A nanobody against bacterial 7,8-dihydroneopterin aldolase

The surface covered by the nanobody consisted of the end of a helix, the loop leading out of it, a neighbouring loop and a little of a strand. It offered leucine and tyrosine side chains and an exposed glycine among charged residues. The target was bacterial 7,8-dihydroneopterin aldolase, an enzyme of folate biosynthesis. All structures and binding outcomes here were predictions, with no experimental measurement behind them.

Target sequence: MHYRLKNIEVPAYIGVYESEKGLAQTLLINVDFFFDANKAALSDALEDTIDYSEIEALVRKVCLREHFQLLEKLHQVLIAAIEESFPQISELSVSLEKFPFESGSIILK

Starting nanobody: QVQLVESGGGLVQPGRSLRLSCAASGYSIKDLPLAWYRQAPGKQRELVASIFPNGIAFYADSVKGRFTISRDNGKNTVYLQMNSLKPEDTAVYYCNVGGYSYWGQGTQVTVSS

Folding the sequences together gives this model.
């Protein structure tokens, strides 16, 4: 089955400017993945499914752990952390949306 | 539920020191960034200092070299050592946990001769 954690509002420490250092900025994050849910569908047992609340918690932990200068670096770290902690998923995709302008945004997919 | 209690504020003369404490309860702070903010009357709340779980800290330019943020995860507490205090440091000081809306009640610091 394909899963999507959609439009998660996540505080992150991101950016190259001195005015951004030490200050959390809210990102919108999407996490997409595939998980073979056949066993969970048959058993109706929590231990047989993916706990997507734990994926969200990991994303929040990574975004708050340190200051990242570049969205590309934060994206790379997020992909690596999710793949390491949830080896049972595949086809992982993470999008990051930052709001550095008075209006509009930039999205890294 | 998260509760934050600031203490250590007071009235001091310029050039003196204060140490602020913020004790957290209902949540572990060990894997979270911690921050001190301040708000003077009629001004916006501003970041004073923050500290990450790895111990790296950031400071506002106006306090660099004078203030030191620290954390004691065993006591679930964040500190702000404020040295060489100036009248411009007069504000209510708030602690913040995790970059979320977890705020303390604030502690007043007044620097006046």
């Amino acid at each position: 089955m394909h899963y999507r954690l959609k439009n998660i509002e996540v505080p992150a420490y991101i950016g190259v400017y001195e005015s951004e250092k030490g200050l959390a900025q809210t990102l919108l994050i999407n996490v997409d993945f595939f998980f073979d849910a056949n066993k969970a569908a048959l058993s109706d047992a929590l231990e047989d499914t993916i706990d997507y609340s734990e994926i969200e918690a990991l994303v929040r932990k990574v975004c708050l752990r340190e200051h990242f200068q570049l969205l590309e670096k934060l994206h790379q770290v997020l992909i690596a952390a999710i793949e390491e902690s949830f080896p049972q998923i595949s086809e992982l995709s993470v999008s990051l949306e930052k709001f550095p302008f008075e209006s509009g945004s930039i999205i890294l997919k | 539920q998260v509760q934050l209690v600031e203490s250590g504020g007071g009235l001091v003369q310029p050039g003196r020191s204060l140490r602020l404490s913020c004790a957290a309860s209902g949540y572990s702070i060990k894997d979270l960034p911690l921050a001190w903010y301040r708000q003077a009357p009629g001004k916006q709340r501003e970041l004073v200092a923050s500290i990450f779980p790895n111990g790296i800290a950031f400071y506002a330019d106006s306090v660099k070299g004078r203030f030191t943020i620290s954390r004691d995860n065993g006591k679930n507490t964040v500190y702000l050592q404020m040295n060489s205090l100036k009248p411009e440091d007069t504000a209510v000081y708030y602690c913040n946990v995790g970059g979320y809306s977890y705020w303390g009640q604030g502690t007043q610091v007044t620097v006046s001769s």

Residues were numbered sequentially along each chain, without an antibody numbering scheme. In the starting model, the binder's CDR1 loop placed Asp31 in a salt bridge with target Lys61, and Pro33 against target Tyr13 and Leu64. CDR2 contributed Phe52 and Phe58, and CDR3 laid Tyr100 on target Leu64. From the framework, Tyr37 met target Leu23, and Leu47 met target Gly22 and Leu23. All swaps were made in the binder, and each variant was compared with the reference, meaning the best design up to that point.

Round 1 tried I56K in CDR2, where Ile56 had no lasting contact with the target. Binding-wise, the variant was predicted to be about unchanged, and the reference stayed. The lysine found no steady partner either, which probably explained why the added charge mattered so little.

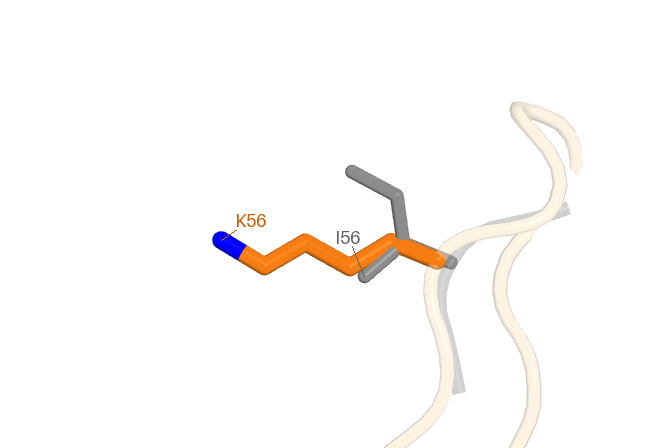
The I56K swap, with the old side chain in gray and the new one in orange; target residues, blue in close-ups, were too distant to be drawn here. Dashes in these pictures mark polar contacts in a single prediction; a bond that most other predictions lack is treated as absent in the text.

Round 2 tried P33L in CDR1, replacing the proline that rested on target Tyr13 and Leu64. Relative to the reference, predicted binding deteriorated sharply, and the swap was dropped. The variant could not be placed reliably on the target. Leucine is longer than proline and leaves the backbone freer, so it may have spoiled both the fit and the loop's shape.

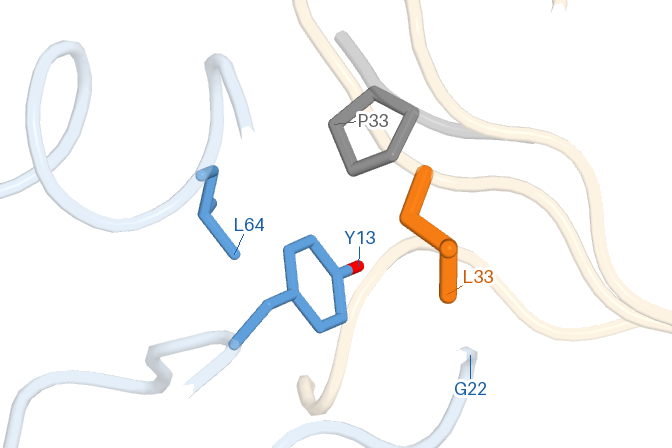
P33L with target Tyr13, Gly22 and Leu64.

Round 3 tried P53K in CDR2, where Pro53 grazed target Leu64 and Arg65. The expected effect on affinity was strongly detrimental, so the proline stayed. No dependable complex emerged. The ring may have been bracing the loop, and a lysine could also have been repelled by target Arg65.

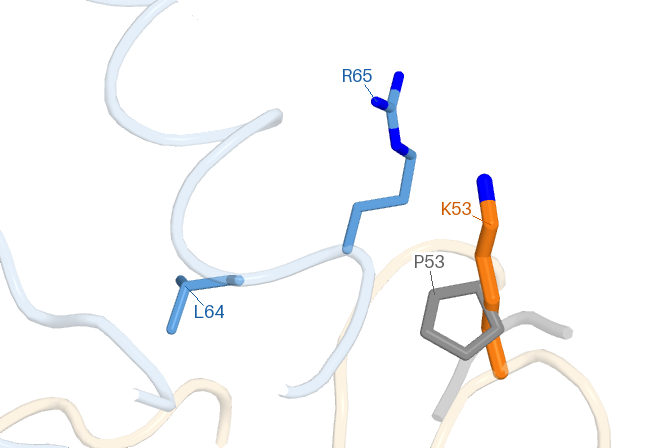
P53K with target Leu64 and Arg65.

Round 4 tried S50Y in CDR2, where Ser50 just reached target Gly22. Binding-wise, the variant was predicted to be impaired, and it was set aside. Its position on the target was uncertain. A tyrosine ring was probably too large for the gap between this position and the target backbone.

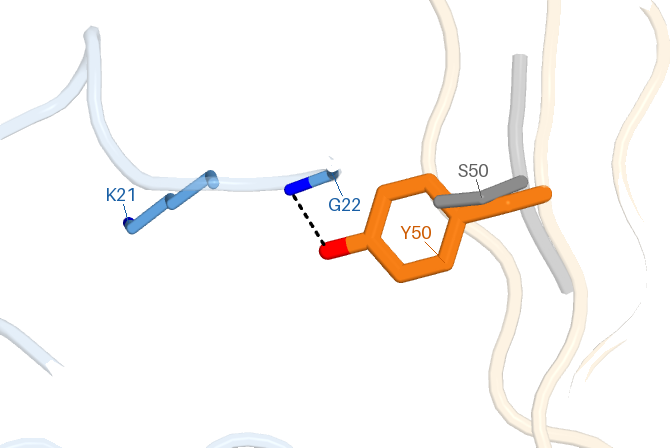
S50Y with target Lys21 and Gly22.

Round 5 tried F58L in CDR2, where Phe58 lay against target Lys21, Gly22 and His67. Against the reference, computed binding deteriorated greatly, and the phenylalanine was retained. The model gave no trustworthy contacts. Leucine is hydrophobic but lacks a flat face, which may have been what suited the exposed glycine backbone and the histidine.

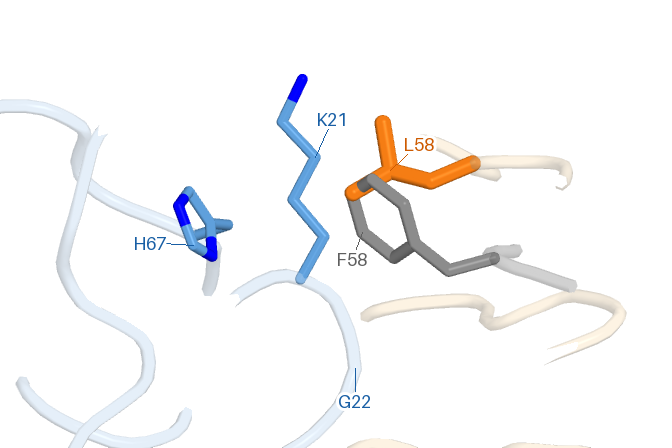
F58L with target Lys21, Gly22 and His67.

Round 6 combined P33L, F58T and G99Y. Binder Pro33 had rested on target Tyr13 and Leu64, and binder Phe58 on target Lys21, Gly22 and His67, while Gly99 in CDR3 brushed target Pro11, Tyr13 and Ala24. The predicted effect on affinity was severely detrimental, and none was kept. No clear binding arrangement was found. P33L had done comparable harm alone, so the parts played by the other swaps could not be read.

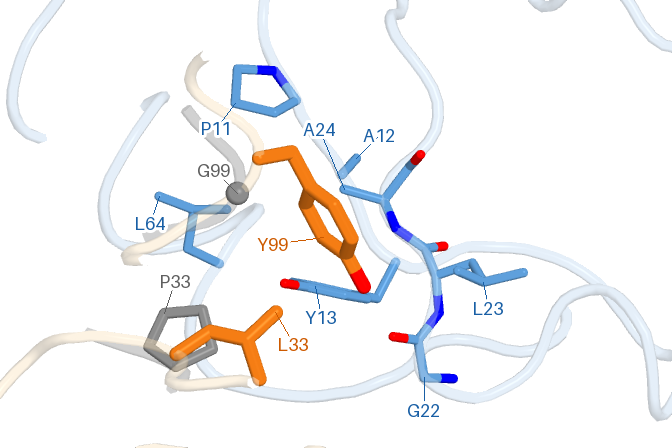
G99Y and P33L, laid onto the reference pose, with target Pro11, Tyr13, Gly22, Leu23, Ala24 and Leu64 among the residues drawn.

Round 7 combined L32F, F52W and G98V. Leu32 in CDR1 and Gly98 in CDR3 each skimmed target Leu64, and Phe52 in CDR2 pressed on target Tyr13, Arg65 and Glu66. Binding-wise, the variant was modelled as badly impaired, and it was discarded. It had no settled position on the target. Every swap added bulk, making crowding plausible, but none could be singled out.

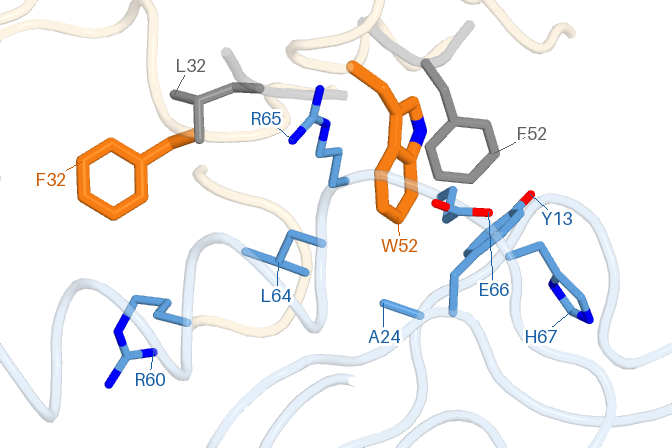
F52W and L32F with target Tyr13, Ala24, Arg60, Leu64, Arg65, Glu66 and His67.

Round 8 tried P33R, again at the CDR1 proline beside target Tyr13 and Leu64. Relative to the reference, predicted binding deteriorated steeply, and the swap was rejected. Contacts for the arginine could not be established. A long, charged side chain seemed a poor match for a close, largely nonpolar site.

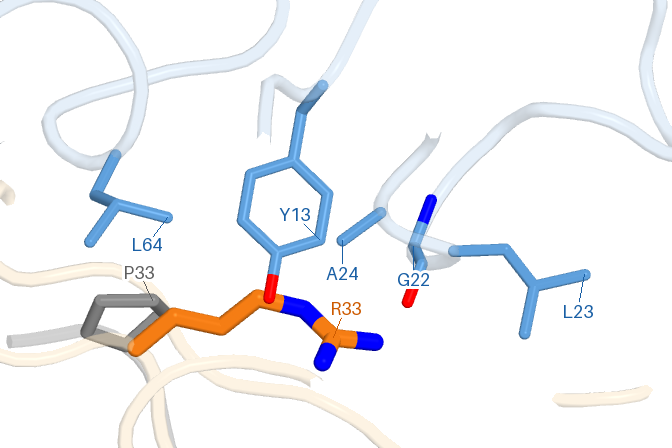
P33R, laid onto the reference pose, with target Tyr13, Gly22, Leu23, Ala24 and Leu64.

Round 9 tried F58V, exchanging the CDR2 ring that covered target Lys21, Gly22 and His67. The expected effect on affinity was detrimental, and the reference stood. The complex was poorly defined. Like leucine, valine probably could not replace the aromatic face, though nothing in the contacts explained why it cost less.

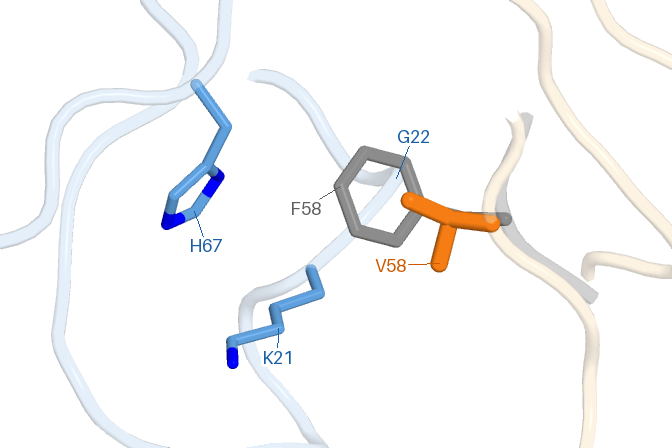
F58V with target Lys21, Gly22 and His67.

Round 10 tried P33V at the binder proline contacting target Tyr13 and Leu64. Binding-wise, the variant was predicted to be heavily impaired, and it was not kept. Again no reliable placement appeared. Valine is nonpolar and close to proline in size, so excess length or charge could not account for every result here. The common loss, and the likely cause, was proline's ring and its hold on the backbone.

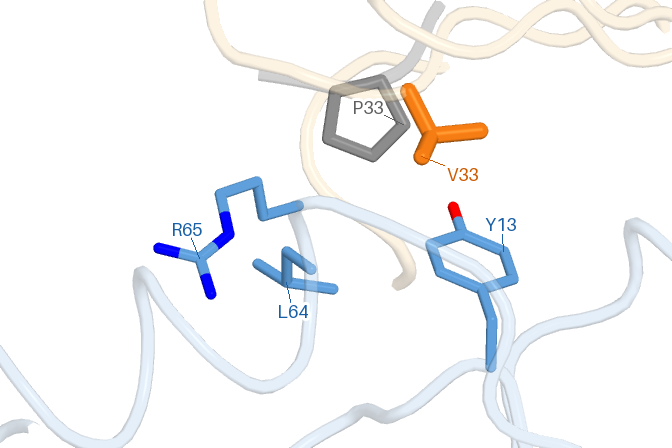
P33V with target Tyr13, Leu64 and Arg65.

Round 11 tried G98W in CDR3, where Gly98 made glancing contact with target Leu64. Compared with the reference, modelled binding deteriorated greatly, and the glycine stayed. The variant yielded no credible bound structure. There may have been no room for an indole, or the loop may have needed glycine's backbone freedom.

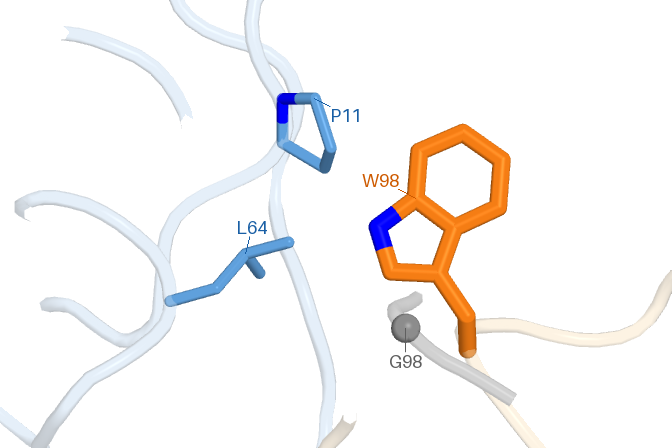
G98W with target Pro11 and Leu64.

Round 12 tried F52L in CDR2, where Phe52 sat against target Tyr13, Arg65 and Glu66. The predicted effect on affinity was beneficial, and the variant became the reference. Binder Leu52 kept target Tyr13 and Glu66 and traded target Arg65 for His67. Nearby, binder Ser50 now lay against target Gly22 and hydrogen-bonded to its backbone, while binder Asn54 formed a backbone-to-backbone hydrogen bond with target Arg65. The smaller side chain apparently let CDR2 settle closer.

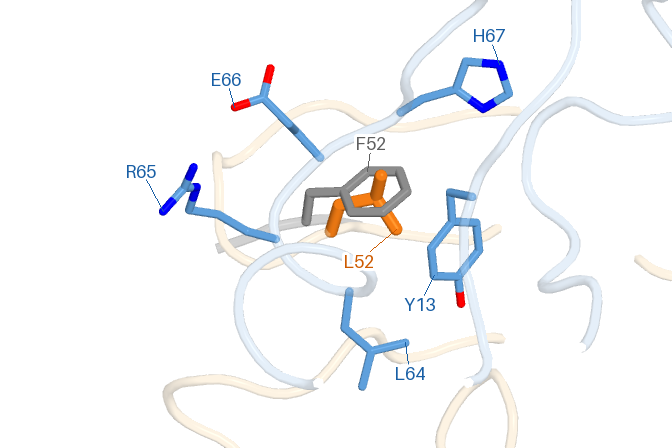
F52L with target Tyr13, Leu64, Arg65, Glu66 and His67.

Round 13 tried S50T, at the CDR2 serine now touching and hydrogen-bonding to target Gly22. Binding-wise, the variant was predicted to be improved, and the reference carried both F52L and S50T from then on. Binder Thr50 preserved both interactions and also reached target Tyr13. Its extra methyl group probably filled a small gap while the hydroxyl stayed in place, which the much larger tyrosine of round 4 was unlikely to manage.

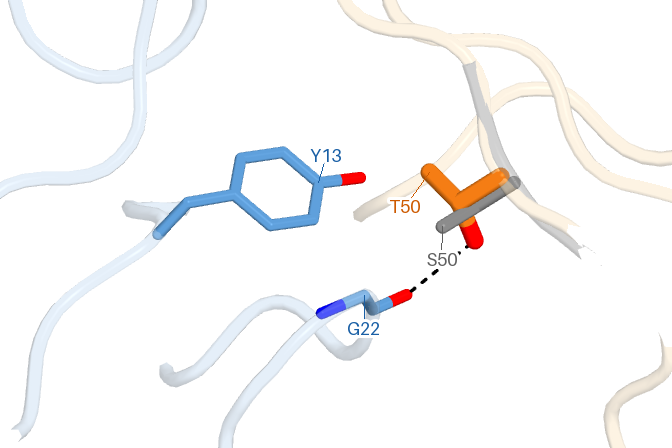
S50T with target Tyr13 and Gly22.

Round 14 combined D31T, L52I and G99A. Binder Asp31 had held the salt bridge to target Lys61, binder Leu52 had contacted target Tyr13, Glu66 and His67, and binder Gly99 had grazed target Pro11, Tyr13 and Ala24. Relative to the reference, computed binding deteriorated severely, and all were dropped. No firm pose was obtained. The loss of the charge pair, isoleucine's branch beside the backbone or the added methyl in CDR3 could each have contributed.

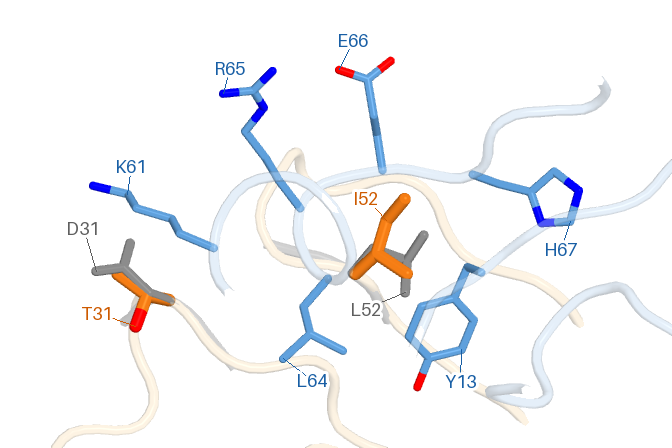
L52I and D31T, laid onto the reference pose, with target Tyr13, Lys61, Leu64, Arg65, Glu66 and His67.

Round 15 combined N54W, G99I and Y100W. Asn54 in CDR2 had lain against target Arg65 and Glu66, with its backbone bond to the former. In CDR3, Gly99 had lightly met target Pro11, Tyr13 and Ala24, and Tyr100 had covered target Leu64. The expected effect on affinity was strongly detrimental, and the reference held. The new contacts could not be trusted. The larger side chains may have crowded the interface, but their effects were not separable.

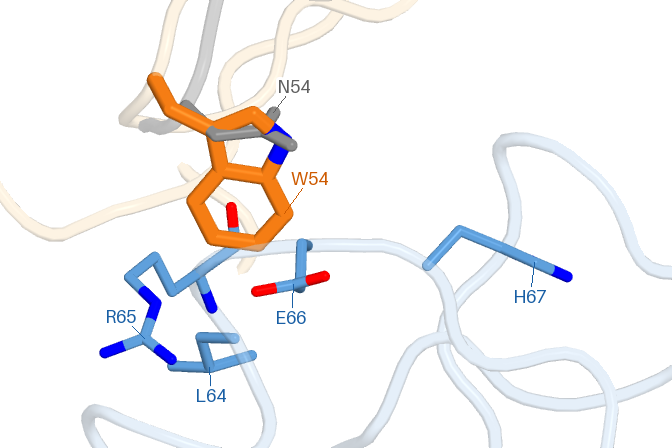
N54W, laid onto the reference pose, with target Leu64, Arg65, Glu66 and His67.

Round 16 combined K30S, F58Y and S101N. Neither Lys30 in CDR1 nor Ser101 in CDR3 had a stable target contact, while binder Phe58 covered target Lys21, Gly22 and His67. Binding-wise, the variant was modelled as improved, and all three swaps entered the reference. Binder Tyr58 kept the same partners, and the other two new residues still had none. The aromatic ring had been preserved, but the contacts did not explain the gain, and no single swap could be credited.

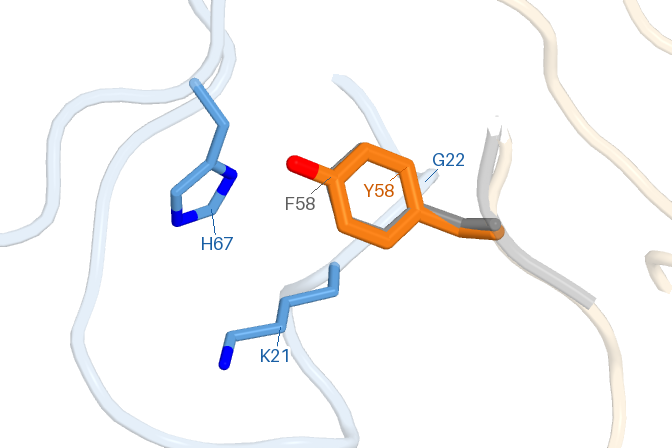
F58Y with target Lys21, Gly22 and His67.

Round 17 tried G98D in CDR3, where Gly98 now brushed target Tyr13 and Leu64. Relative to the reference, predicted binding deteriorated sharply, and the swap was dropped. Binder Asp98 leaned on target Tyr13 and hydrogen-bonded to it, and binder Tyr100 reached target Arg60, but binder Pro53 lost its packing against target Leu64. Partly burying a charge, or reshaping the loop to fit a side chain, may have cost more than the new contacts returned. The second explanation also fitted G98W.

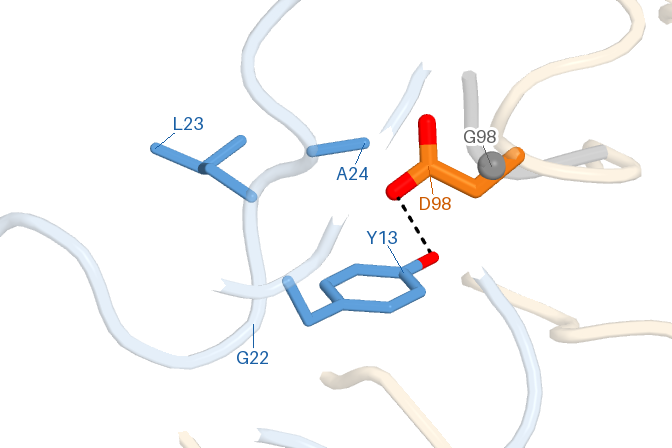
G98D with target Tyr13, Gly22, Leu23 and Ala24.

The best design overall was the one from round 16, carrying K30S, S50T, F52L, F58Y and S101N. It was predicted to bind far better than the starting nanobody, and its interface was modelled with confidence.

Final nanobody: QVQLVESGGGLVQPGRSLRLSCAASGYSISDLPLAWYRQAPGKQRELVATILPNGIAYYADSVKGRFTISRDNGKNTVYLQMNSLKPEDTAVYYCNVGGYNYWGQGTQVTVSS

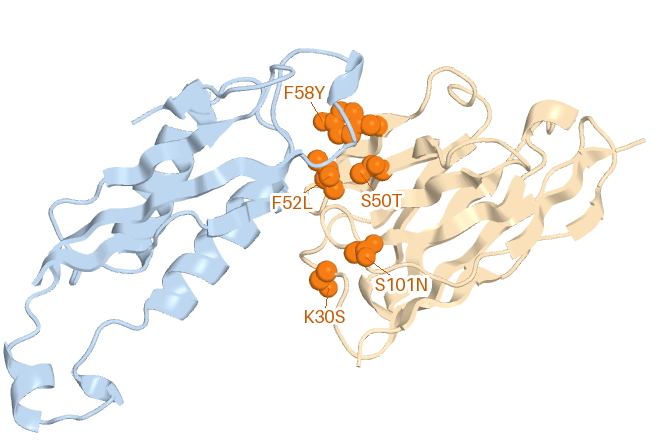
The whole final complex, with the target in pale blue, the binder in pale orange and the side chains that differ from the start as orange spheres.

The predictions favored a binder that fitted closely around target Tyr13, Gly22 and Leu64, with CDR2 carrying much of the interface. Binder position 50 did best with threonine, small enough to bond to the backbone of target Gly22 while touching target Tyr13. Position 52 preferred leucine to phenylalanine, and position 58 called for an aromatic ring over target Lys21, Gly22 and His67. Prolines at binder positions 33 and 53, both against target Leu64, beat every replacement tried. The best design also kept binder Asp31 paired with target Lys61, the backbone of binder Asn54 bonded to target Arg65, binder Leu47 on target Gly22 and Leu23, and binder Tyr100 on target Leu64, although none of these was tested alone.

The predictions argued against replacing either binder proline, putting a large ring at position 50, using an aliphatic residue at 58 or giving Gly98 a side chain. Binder Gly99 also seemed safest left alone, though it was only changed alongside other residues. On this surface they favored modest changes in shape that allowed hydrogen bonds to the target backbone over large or charged additions at the interface.